# Nanobody variants against a Lactobacillaceae acetyl-CoA carboxylase

The starting design was a 117-residue nanobody (VHH) seated against helix and loop residues of acetyl-CoA carboxylase from Lactobacillaceae. None of these nanobodies was made or assayed, and all structures and effects on binding were computed.

Target sequence, possibly a single domain of the enzyme: MNSDFRIIIQRIEKYFTRRRDTEYYLQVVNDQYDETYNFFINIRPRNQRMHSIPLHTVENYRLSYLEKLINKIMEQYQFSITYDGFVGLRWPMNQELIQKRRHKDE

Starting nanobody: QLQLVESGGGLVQAGGSLRLSCTASGSADGMGWFRQGPGKEREFVAYIDWDGGDTYYADSVKGRFTISRDNAKNTLYLQMNSLKSEDTAVYYCAAIRERYGMGDTVWGKGTRVTVSS

The predicted pose of the binder on its target:
């Protein structure tokens, strides 16, 4: 937990530069093949394409671990987070669905 | 198949205490307590990580409830102090088993707690 959390926070601070007219949000990708959770910061300046920057790969492949890690990050930063590769999965502690169904996604 | 049996529920006056127990027929990666009050959806109460013993609590119960376990007995406990009428609910034991990045939750049948004023 500590090393994953510390790395993610340090890299968020590097790339979250609070530029005017720029959207920042986190993305967590479930890589079922490698059994990892891949963290990205997504940066979208107004009228420009989104840039996805990898923050960290979490090798502890347990949803309970991920839930604890996300909760700890959210205590420090109130980012919006998108989740990919988690369709049908629920957070173990709060029992809510992790990923909302997207319109027009197939 | 993993089975969970809760006990310890009952009628108690506000300000009182109860201890709930949940015995598991096998191992889990984590265990927790949930509750469902009248006319409400089931809500999280407390969770304990089987590795490391880290504990987590809903804000509504912090400082009043304590989750603990006895690994030798495969038993989960919830000590409930300073009970309030809003704590009235059916309390469910849950066991979380995780494999390949997926979770499966096994639920007990529940034990009723009624807090009277």
């Amino acid at each position: 937990m500590n090393s994953d959390f510390r790395i993610i926070i340090q890299r968020i601070e590097k790339y979250f530069t609070r530029r005017r007219d720029t959207e920042y949000y986190l993305q967590v990708v479930n890589d079922q093949y490698d059994e990892t959770y891949n963290f990205f910061i997504n940066i979208r300046p107004r009228n420009q394409r989104m840039h996805s920057i990898p923050l960290h790969t979490v090798e502890n492949y347990r949803l309970s671990y991920l839930e604890k890690l996300i909760n700890k990050i959210m205590e420090q930063y109130q980012f919006s987070i998108t989740y990919d590769g988690f369709v049908g999965l629920r957070w173990p502690m709060n029992q809510e669905l992790i990923q909302k169904r997207r319109h027009k996604d197939e | 198949q993993l089975q969970l049996v809760e006990s310890g529920g009952g009628l108690v006056q506000a300000g009182g205490s109860l201890r709930l127990s949940c015995t598991a027929s096998g191992s889990a990666d984590g265990m927790g307590w949930f509750r469902q009050g009248p006319g409400k959806e089931r809500e999280f109460v407390a969770y304990i990580d089987w590795d490391g013993g880290d504990t987590y609590y809903a804000d509504s119960v912090k400082g009043r409830f304590t989750i603990s376990r006895d690994n030798a007995k495969n038993t989960l406990y919830l000590q409930m102090n300073s009970l309030k009428s809003e704590d009235t609910a059916v309390y469910y034991c849950a066991a979380i088993r995780e494999r390949y990045g997926m979770g499966d939750t096994v639920w007990g049948k529940g034990t009723r707690v009624t807090v009277s004023s």

Residues are numbered sequentially along each chain, without an antibody numbering scheme. The polar side of the interface centred on binder Glu98, which formed a salt bridge with target Arg62 and hydrogen bonds to the target's Ser64 side chain and Leu63 and Ser64 backbone. Binder Asp49 paired with target Arg62 and Lys68, while binder Asp51 and the backbone of binder Asp29 also engaged that arginine.

Elsewhere, binder Phe34, Phe44, Tyr47 and Tyr56 gathered around target Met93, and binder Ile96 rested on target Pro92. Target Gln95 lay against binder Phe34 and Trp107 and hydrogen-bonded to binder Thr105.

## G53D and M102L

Combining G53D with M102L gave a poorer predicted binder than the starting design, and neither change was kept. Binder Gly53 had made no consistent contact, and Met102 had only grazed target Leu63 and Leu89. The variant could not be placed reliably on the target. Losing a flexible glycine or introducing a branched leucine may have disturbed a binding loop, but the sparse original contacts did not explain the result.

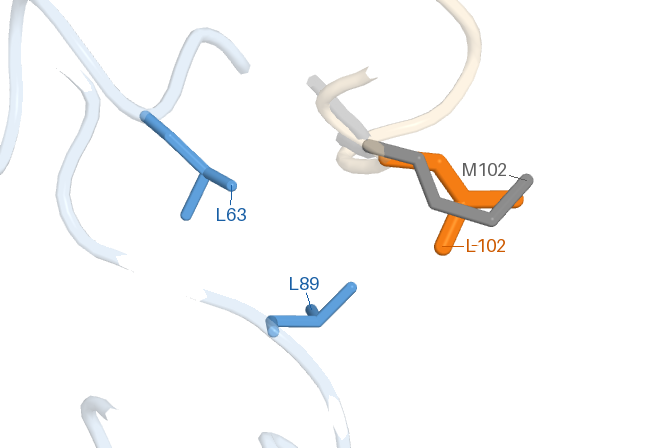
Binder change M102L beside target Leu63 and Leu89, with the old side chain in gray, the new one in orange and target residues in blue. These views use one predicted model apiece and draw its polar contacts as dashes; the text follows the consensus of the predictions, so the two can differ.

## G52D and Y100K

G52D and Y100K together were predicted to be helpful, and this variant became the best design so far. Binder Gly52 had lacked a steady partner, whereas Asp52 formed a salt bridge with target Lys68. Binder Tyr100 had brushed target Glu35 and Tyr61, and the lysine replacing it paired with that glutamate. Each change put a complementary charge near the target, a plausible source of the gain, though their contributions could not be separated.

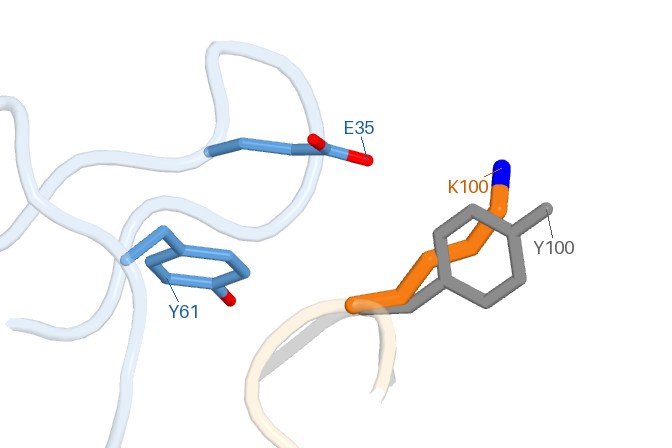
Binder change Y100K with target Glu35 and Tyr61.

## Y56V and E98Y

The variant carrying Y56V and E98Y was a far poorer predicted binder than the best design so far and was dropped. Binder Tyr56 had lain against target Lys68 and Met93, while Glu98 had held target Arg62, Leu63 and Ser64. No dependable pose emerged after the changes. Valine has much less reach than tyrosine, and tyrosine lacks glutamate's charge, so both sides of the interface may have suffered at once.

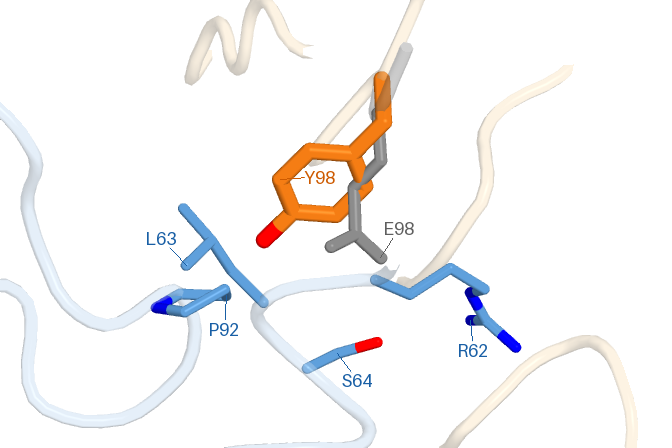
Binder change E98Y, with the variant laid onto the earlier design's pose, beside target Arg62, Leu63, Ser64 and Pro92.

## D51E and G101M

D51E with G101M was predicted to be very harmful, and the pair was set aside. Binder Asp51 had formed a salt bridge with target Arg62, and Gly101 had sat lightly against target Tyr37, Tyr61, Leu63 and Leu89. The variant's placement was too uncertain to assign new contacts. Glutamate preserved the charge at position 51, which made crowding by methionine a tempting explanation, although the longer acid could also have fitted badly.

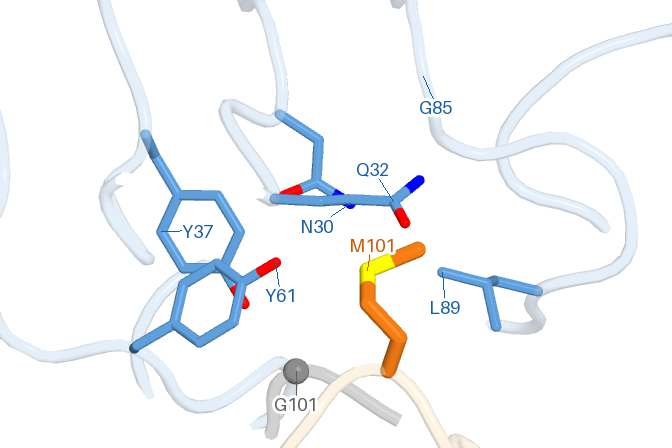
Binder change G101M among target Asn30, Gln32, Tyr37, Tyr61, Gly85 and Leu89.

## Y47H and T105S

Y47H and T105S were predicted to be harmless but offered no clear gain, so the best design so far stayed in place. Binder His47 leaned on target Met93 as tyrosine had. Binder Ser105 retained threonine's hydrogen bond to target Gln95, though not its packing. Nearby, binder Phe34 left target Met93 and, along with binder Phe44, met target Asn94. Keeping a ring at one position and a hydroxyl at the other probably preserved enough of the original chemistry.

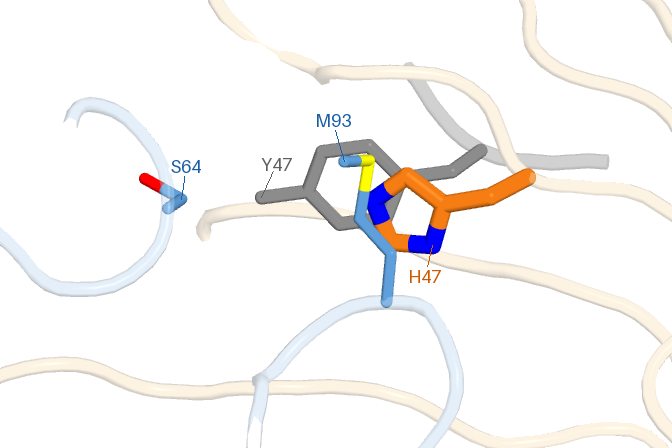
Binder change Y47H near target Ser64 and Met93.

## Y47Q and G101W

A much poorer predicted binder resulted from Y47Q and G101W, and it was not carried forward. Binder Tyr47 had helped enclose target Met93, and Gly101 had skimmed the target's tyrosine and leucine side chains. The variant found no convincing position on the target. Tryptophan may have been too large for the space beside glycine, while glutamine offered the methionine a less hydrophobic partner.

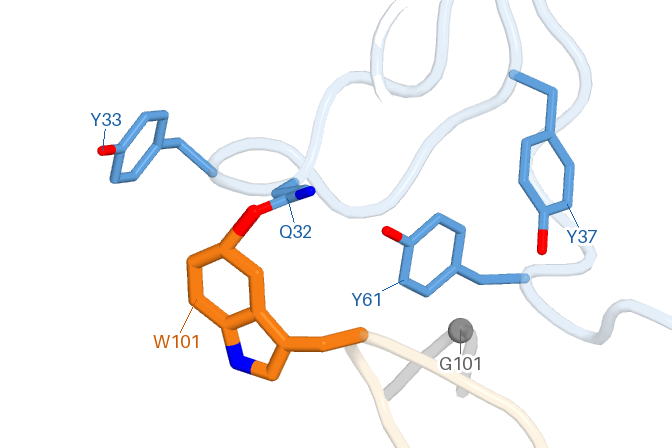
Binder change G101W with target Gln32, Tyr33, Tyr37 and Tyr61.

## G103A and T105Y

With G103A and T105Y, the nanobody was a better predicted binder and became the best design so far, retaining G52D and Y100K. Binder Tyr105 kept threonine's packing and hydrogen bond with target Gln95. It also lay against target Pro92 and hydrogen-bonded to the backbone of target Trp91 and Pro92. Binder Ala103 lightly touched target Leu63, as glycine had, and now reached target Pro92 too.

Binder Glu98 settled against target Arg62, although binder Asp51 and Asp52 lost their salt bridges. Fuller coverage of the target loop may have outweighed those losses, but neither change was tried alone.

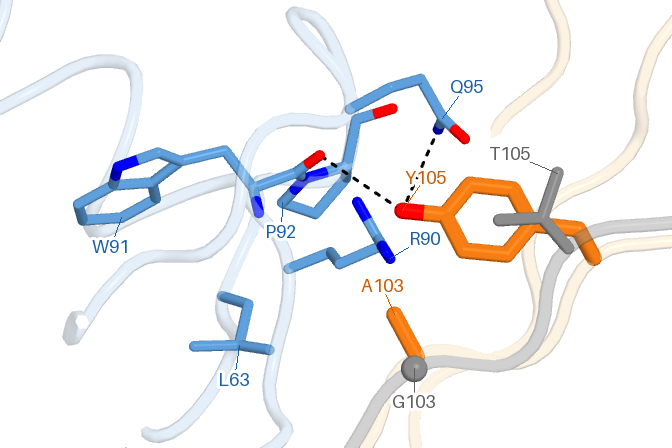
Binder changes T105Y and G103A beside target Leu63, Arg90, Trp91, Pro92 and Gln95.

## Y47F and E98Y

The pairing of Y47F and E98Y was predicted to be harmful and was not adopted. Binder residue 47 shifted from target Met93 to target Ser64 and Pro92. Binder Tyr98 rested on target Leu63 and kept a hydrogen bond to its backbone, but lacked glutamate's bonds to target Arg62 and Ser64. Binder Asp49 also lost its salt bridge with target Lys68. New contacts, including one between binder Asp52 and target Arg62, apparently did not make up for the disrupted polar network.

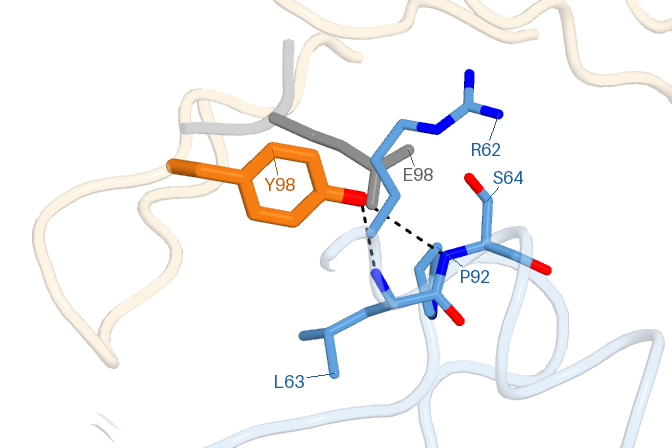
Binder change E98Y next to target Arg62, Leu63, Ser64 and Pro92.

## D49T and K100Q

D49T plus K100Q made a poorer predicted binder, leaving the best design so far unchanged. Binder Asp49 had bridged target Arg62 and Lys68, whereas Thr49 scarcely reached the arginine. The salt bridge from binder Glu98 to that arginine disappeared as well. Binder Lys100 was by then only in glancing contact with target Glu35 and Tyr61, and glutamine behaved similarly. The contacts therefore suggested that losing the acid mattered more, without isolating it.

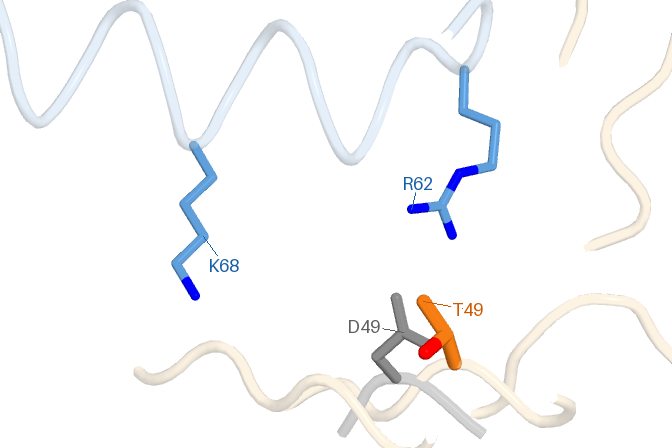
Binder change D49T with target Arg62 and Lys68.

## Y47L and Y105I

Introducing Y47L and Y105I was predicted to be roughly neutral, and neither was retained. Binder Leu47 took over the contact with target Met93, suggesting that an aromatic ring was not essential there. Binder Ile105 gave up tyrosine's hydrogen bonds and only grazed target Pro92 and Gln95, while binder Ala103 drew closer to target Leu63. Either the tyrosine's bonds contributed less than they appeared to, or packing elsewhere compensated.

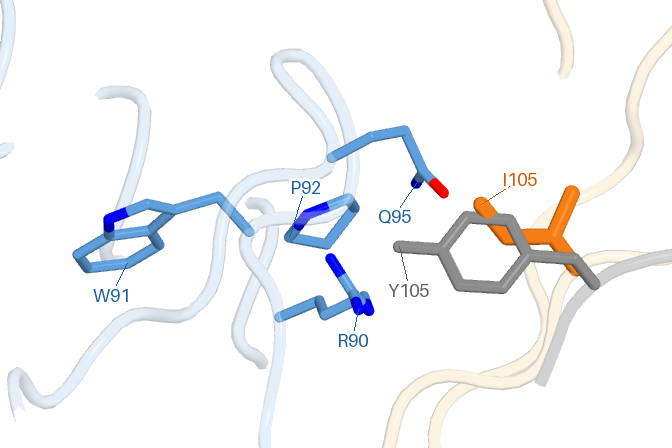
Binder change Y105I beside target Arg90, Trp91, Pro92 and Gln95.

## W50F and I96T

W50F and I96T were jointly predicted to be harmful and were discarded. Neither tryptophan nor phenylalanine at binder position 50 made lasting contact with the target. Binder Thr96 sat more closely against target Pro92 than isoleucine had in the best design so far. Binder Asp51 and Asp52 regained their salt bridges, while Glu98 lost its packing against target Arg62 and binder Tyr105 lost its hydrogen bond to target Gln95. These mixed shifts gave no clear explanation.

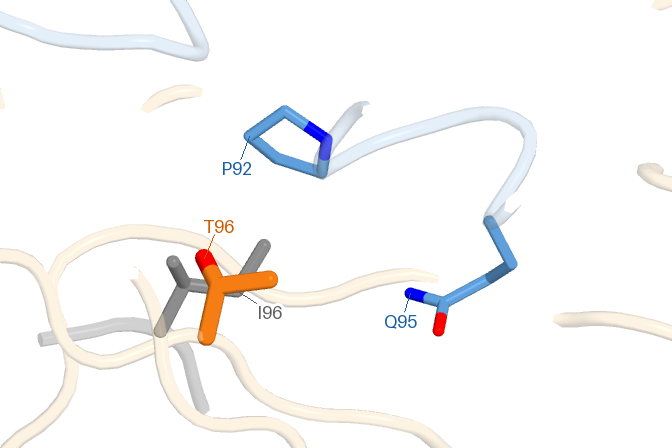
Binder change I96T near target Pro92 and Gln95.

## D29N and E98T

The D29N and E98T variant was a far poorer predicted binder and went no further. Binder Asp29 had been in only faint contact with target Arg62, and asparagine had no steady partner. Binder Thr98 still touched that arginine but lost the salt bridge and the hydrogen bonds to target Leu63 and Ser64. Binder Tyr105 also let go of target Gln95. A short, neutral side chain probably could not do glutamate's job, and new salt bridges from binder Asp52 and Asp54 to target Lys68 did not rescue the variant.

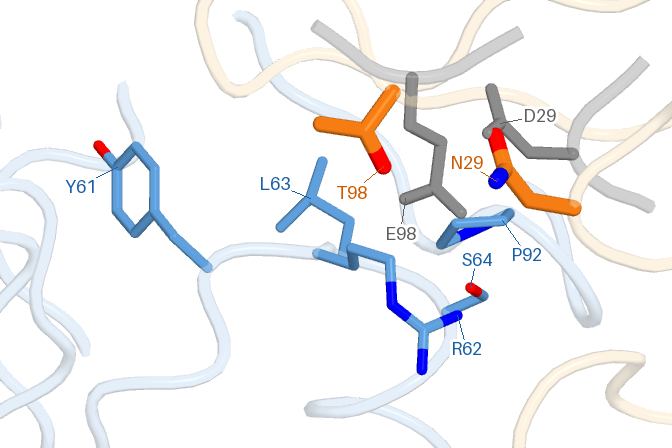
Binder changes E98T and D29N with target Tyr61, Arg62, Leu63, Ser64 and Pro92.

## Y56W and G101D

Together, Y56W and G101D were predicted to be strongly harmful, so both were left behind. Binder Tyr56 had spanned target Lys68 and Met93, and Gly101 had lain just within reach of target Tyr37, Tyr61, Leu63 and Leu89. No trustworthy arrangement of the new complex was obtained. Aspartate would have brought bulk and charge to a largely hydrophobic patch, and tryptophan may have overfilled the tyrosine's place.

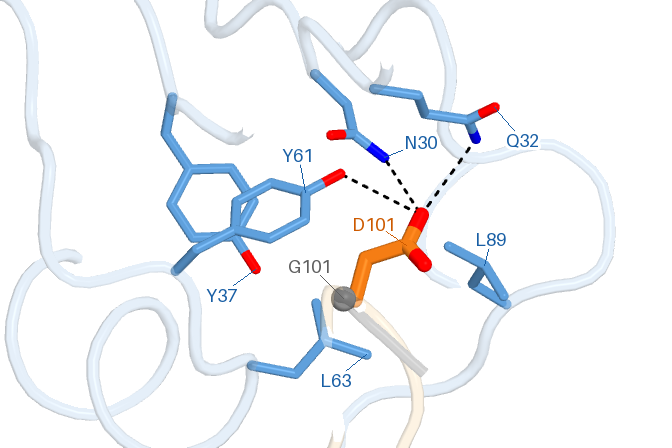
Binder change G101D among target Asn30, Gln32, Tyr37, Tyr61, Leu63 and Leu89.

## Y56N and G101F

Y56N combined with G101F yielded a much poorer predicted binder, which was rejected. Its position on the target remained unresolved. Asparagine removed the binder ring that had covered target Lys68 and Met93. Phenylalanine at binder position 101 might have seemed suited to the target's nearby tyrosines and leucines, yet this variant fared like those with methionine, tryptophan or aspartate there. The loop may have needed glycine's small size or backbone freedom, although every replacement came with a second change.

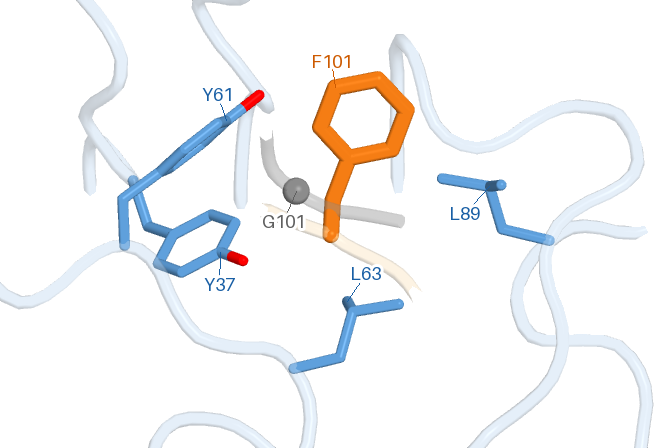
Binder change G101F facing target Tyr37, Tyr61, Leu63 and Leu89.

## D49G and E98G

D49G and E98G were predicted to be severely harmful as a pair, and the best design so far stood. Binder Asp49 and Glu98 had shared target Arg62, with the former also reaching target Lys68 and the latter target Leu63 and Ser64. The variant had no well-defined bound pose. Removing both carboxylates probably dismantled the polar anchor, and the glycines may also have loosened the binder's backbone.

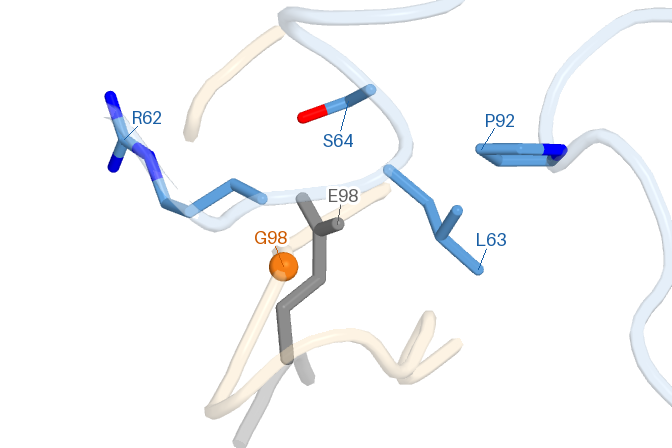
Binder change E98G beside target Arg62, Leu63, Ser64 and Pro92.

## M102R and Y105T

M102R with Y105T produced a better predicted binder, and both changes were kept. Binder Arg102 lay against target Leu89 as methionine had, presumably using the aliphatic part of its side chain. Restoring binder Thr105 preserved the hydrogen bond to target Gln95 but gave up tyrosine's packing and backbone bonds. Meanwhile, binder Ala103 nestled against target Leu63 and Pro92. The binder loop may have seated more closely, though no new salt bridge appeared to explain a benefit from arginine's charge.

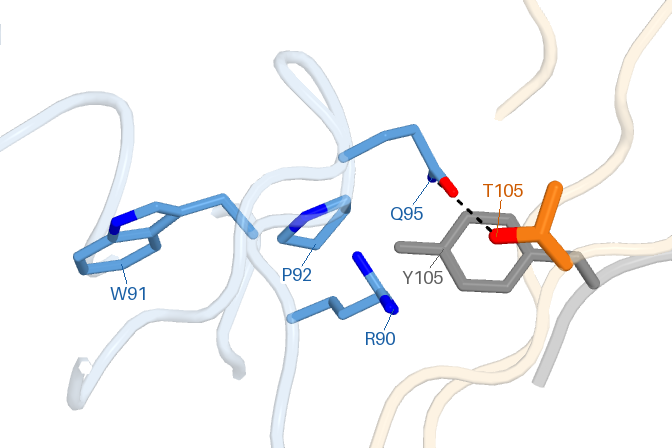
Binder change Y105T with target Arg90, Trp91, Pro92 and Gln95.

## G52D, Y100K, M102R and G103A combined

The last variant was the best overall, differing from the start by G52D, Y100K, M102R and G103A. It was a far better predicted binder than the starting design, with moderate confidence in its modelled interface.

Final nanobody: QLQLVESGGGLVQAGGSLRLSCTASGSADGMGWFRQGPGKEREFVAYIDWDDGDTYYADSVKGRFTISRDNAKNTLYLQMNSLKSEDTAVYYCAAIRERKGRADTVWGKGTRVTVSS

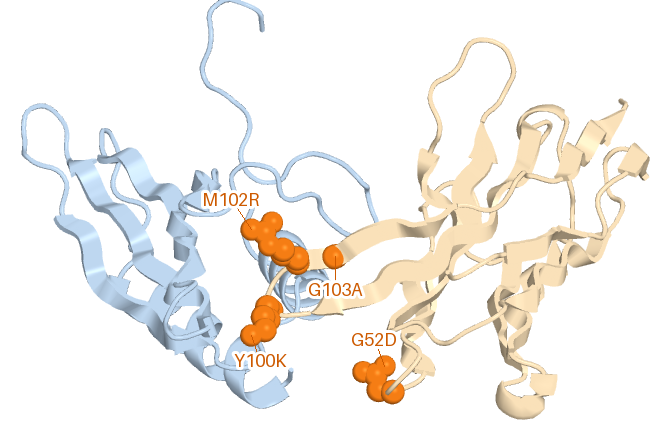
The whole final complex, with the target in pale blue, the binder in pale orange and side chains that differ from the start as orange spheres.

## What the predictions favored for this target

The predictions favored acids at binder positions 49 and 98: aspartate to pair with target Arg62 and Lys68, and glutamate to engage target Arg62, Leu63 and Ser64. They also favored a hydrophobic surround for target Met93, supplied by binder Phe34, Phe44, Tyr47 and Tyr56, with histidine or leucine tolerated at position 47. Binder Ile96 and a small Ala103 covered target Pro92, and the long side chain of binder Arg102 reached target Leu89. Binder Trp107 and Thr105 met target Gln95, although position 105 accepted varied side chains. Binder Asp52 and Lys100 were predicted to help as a pair, but their salt bridges did not persist in the final model.

Because changes came in pairs, the cautions rested on patterns. Every variant that replaced binder Asp49, Tyr56, Glu98 or Gly101 was a poorer predicted binder. On that evidence, the things to avoid were neutralizing either central acid, exchanging the tyrosine at position 56 and adding bulk at position 101.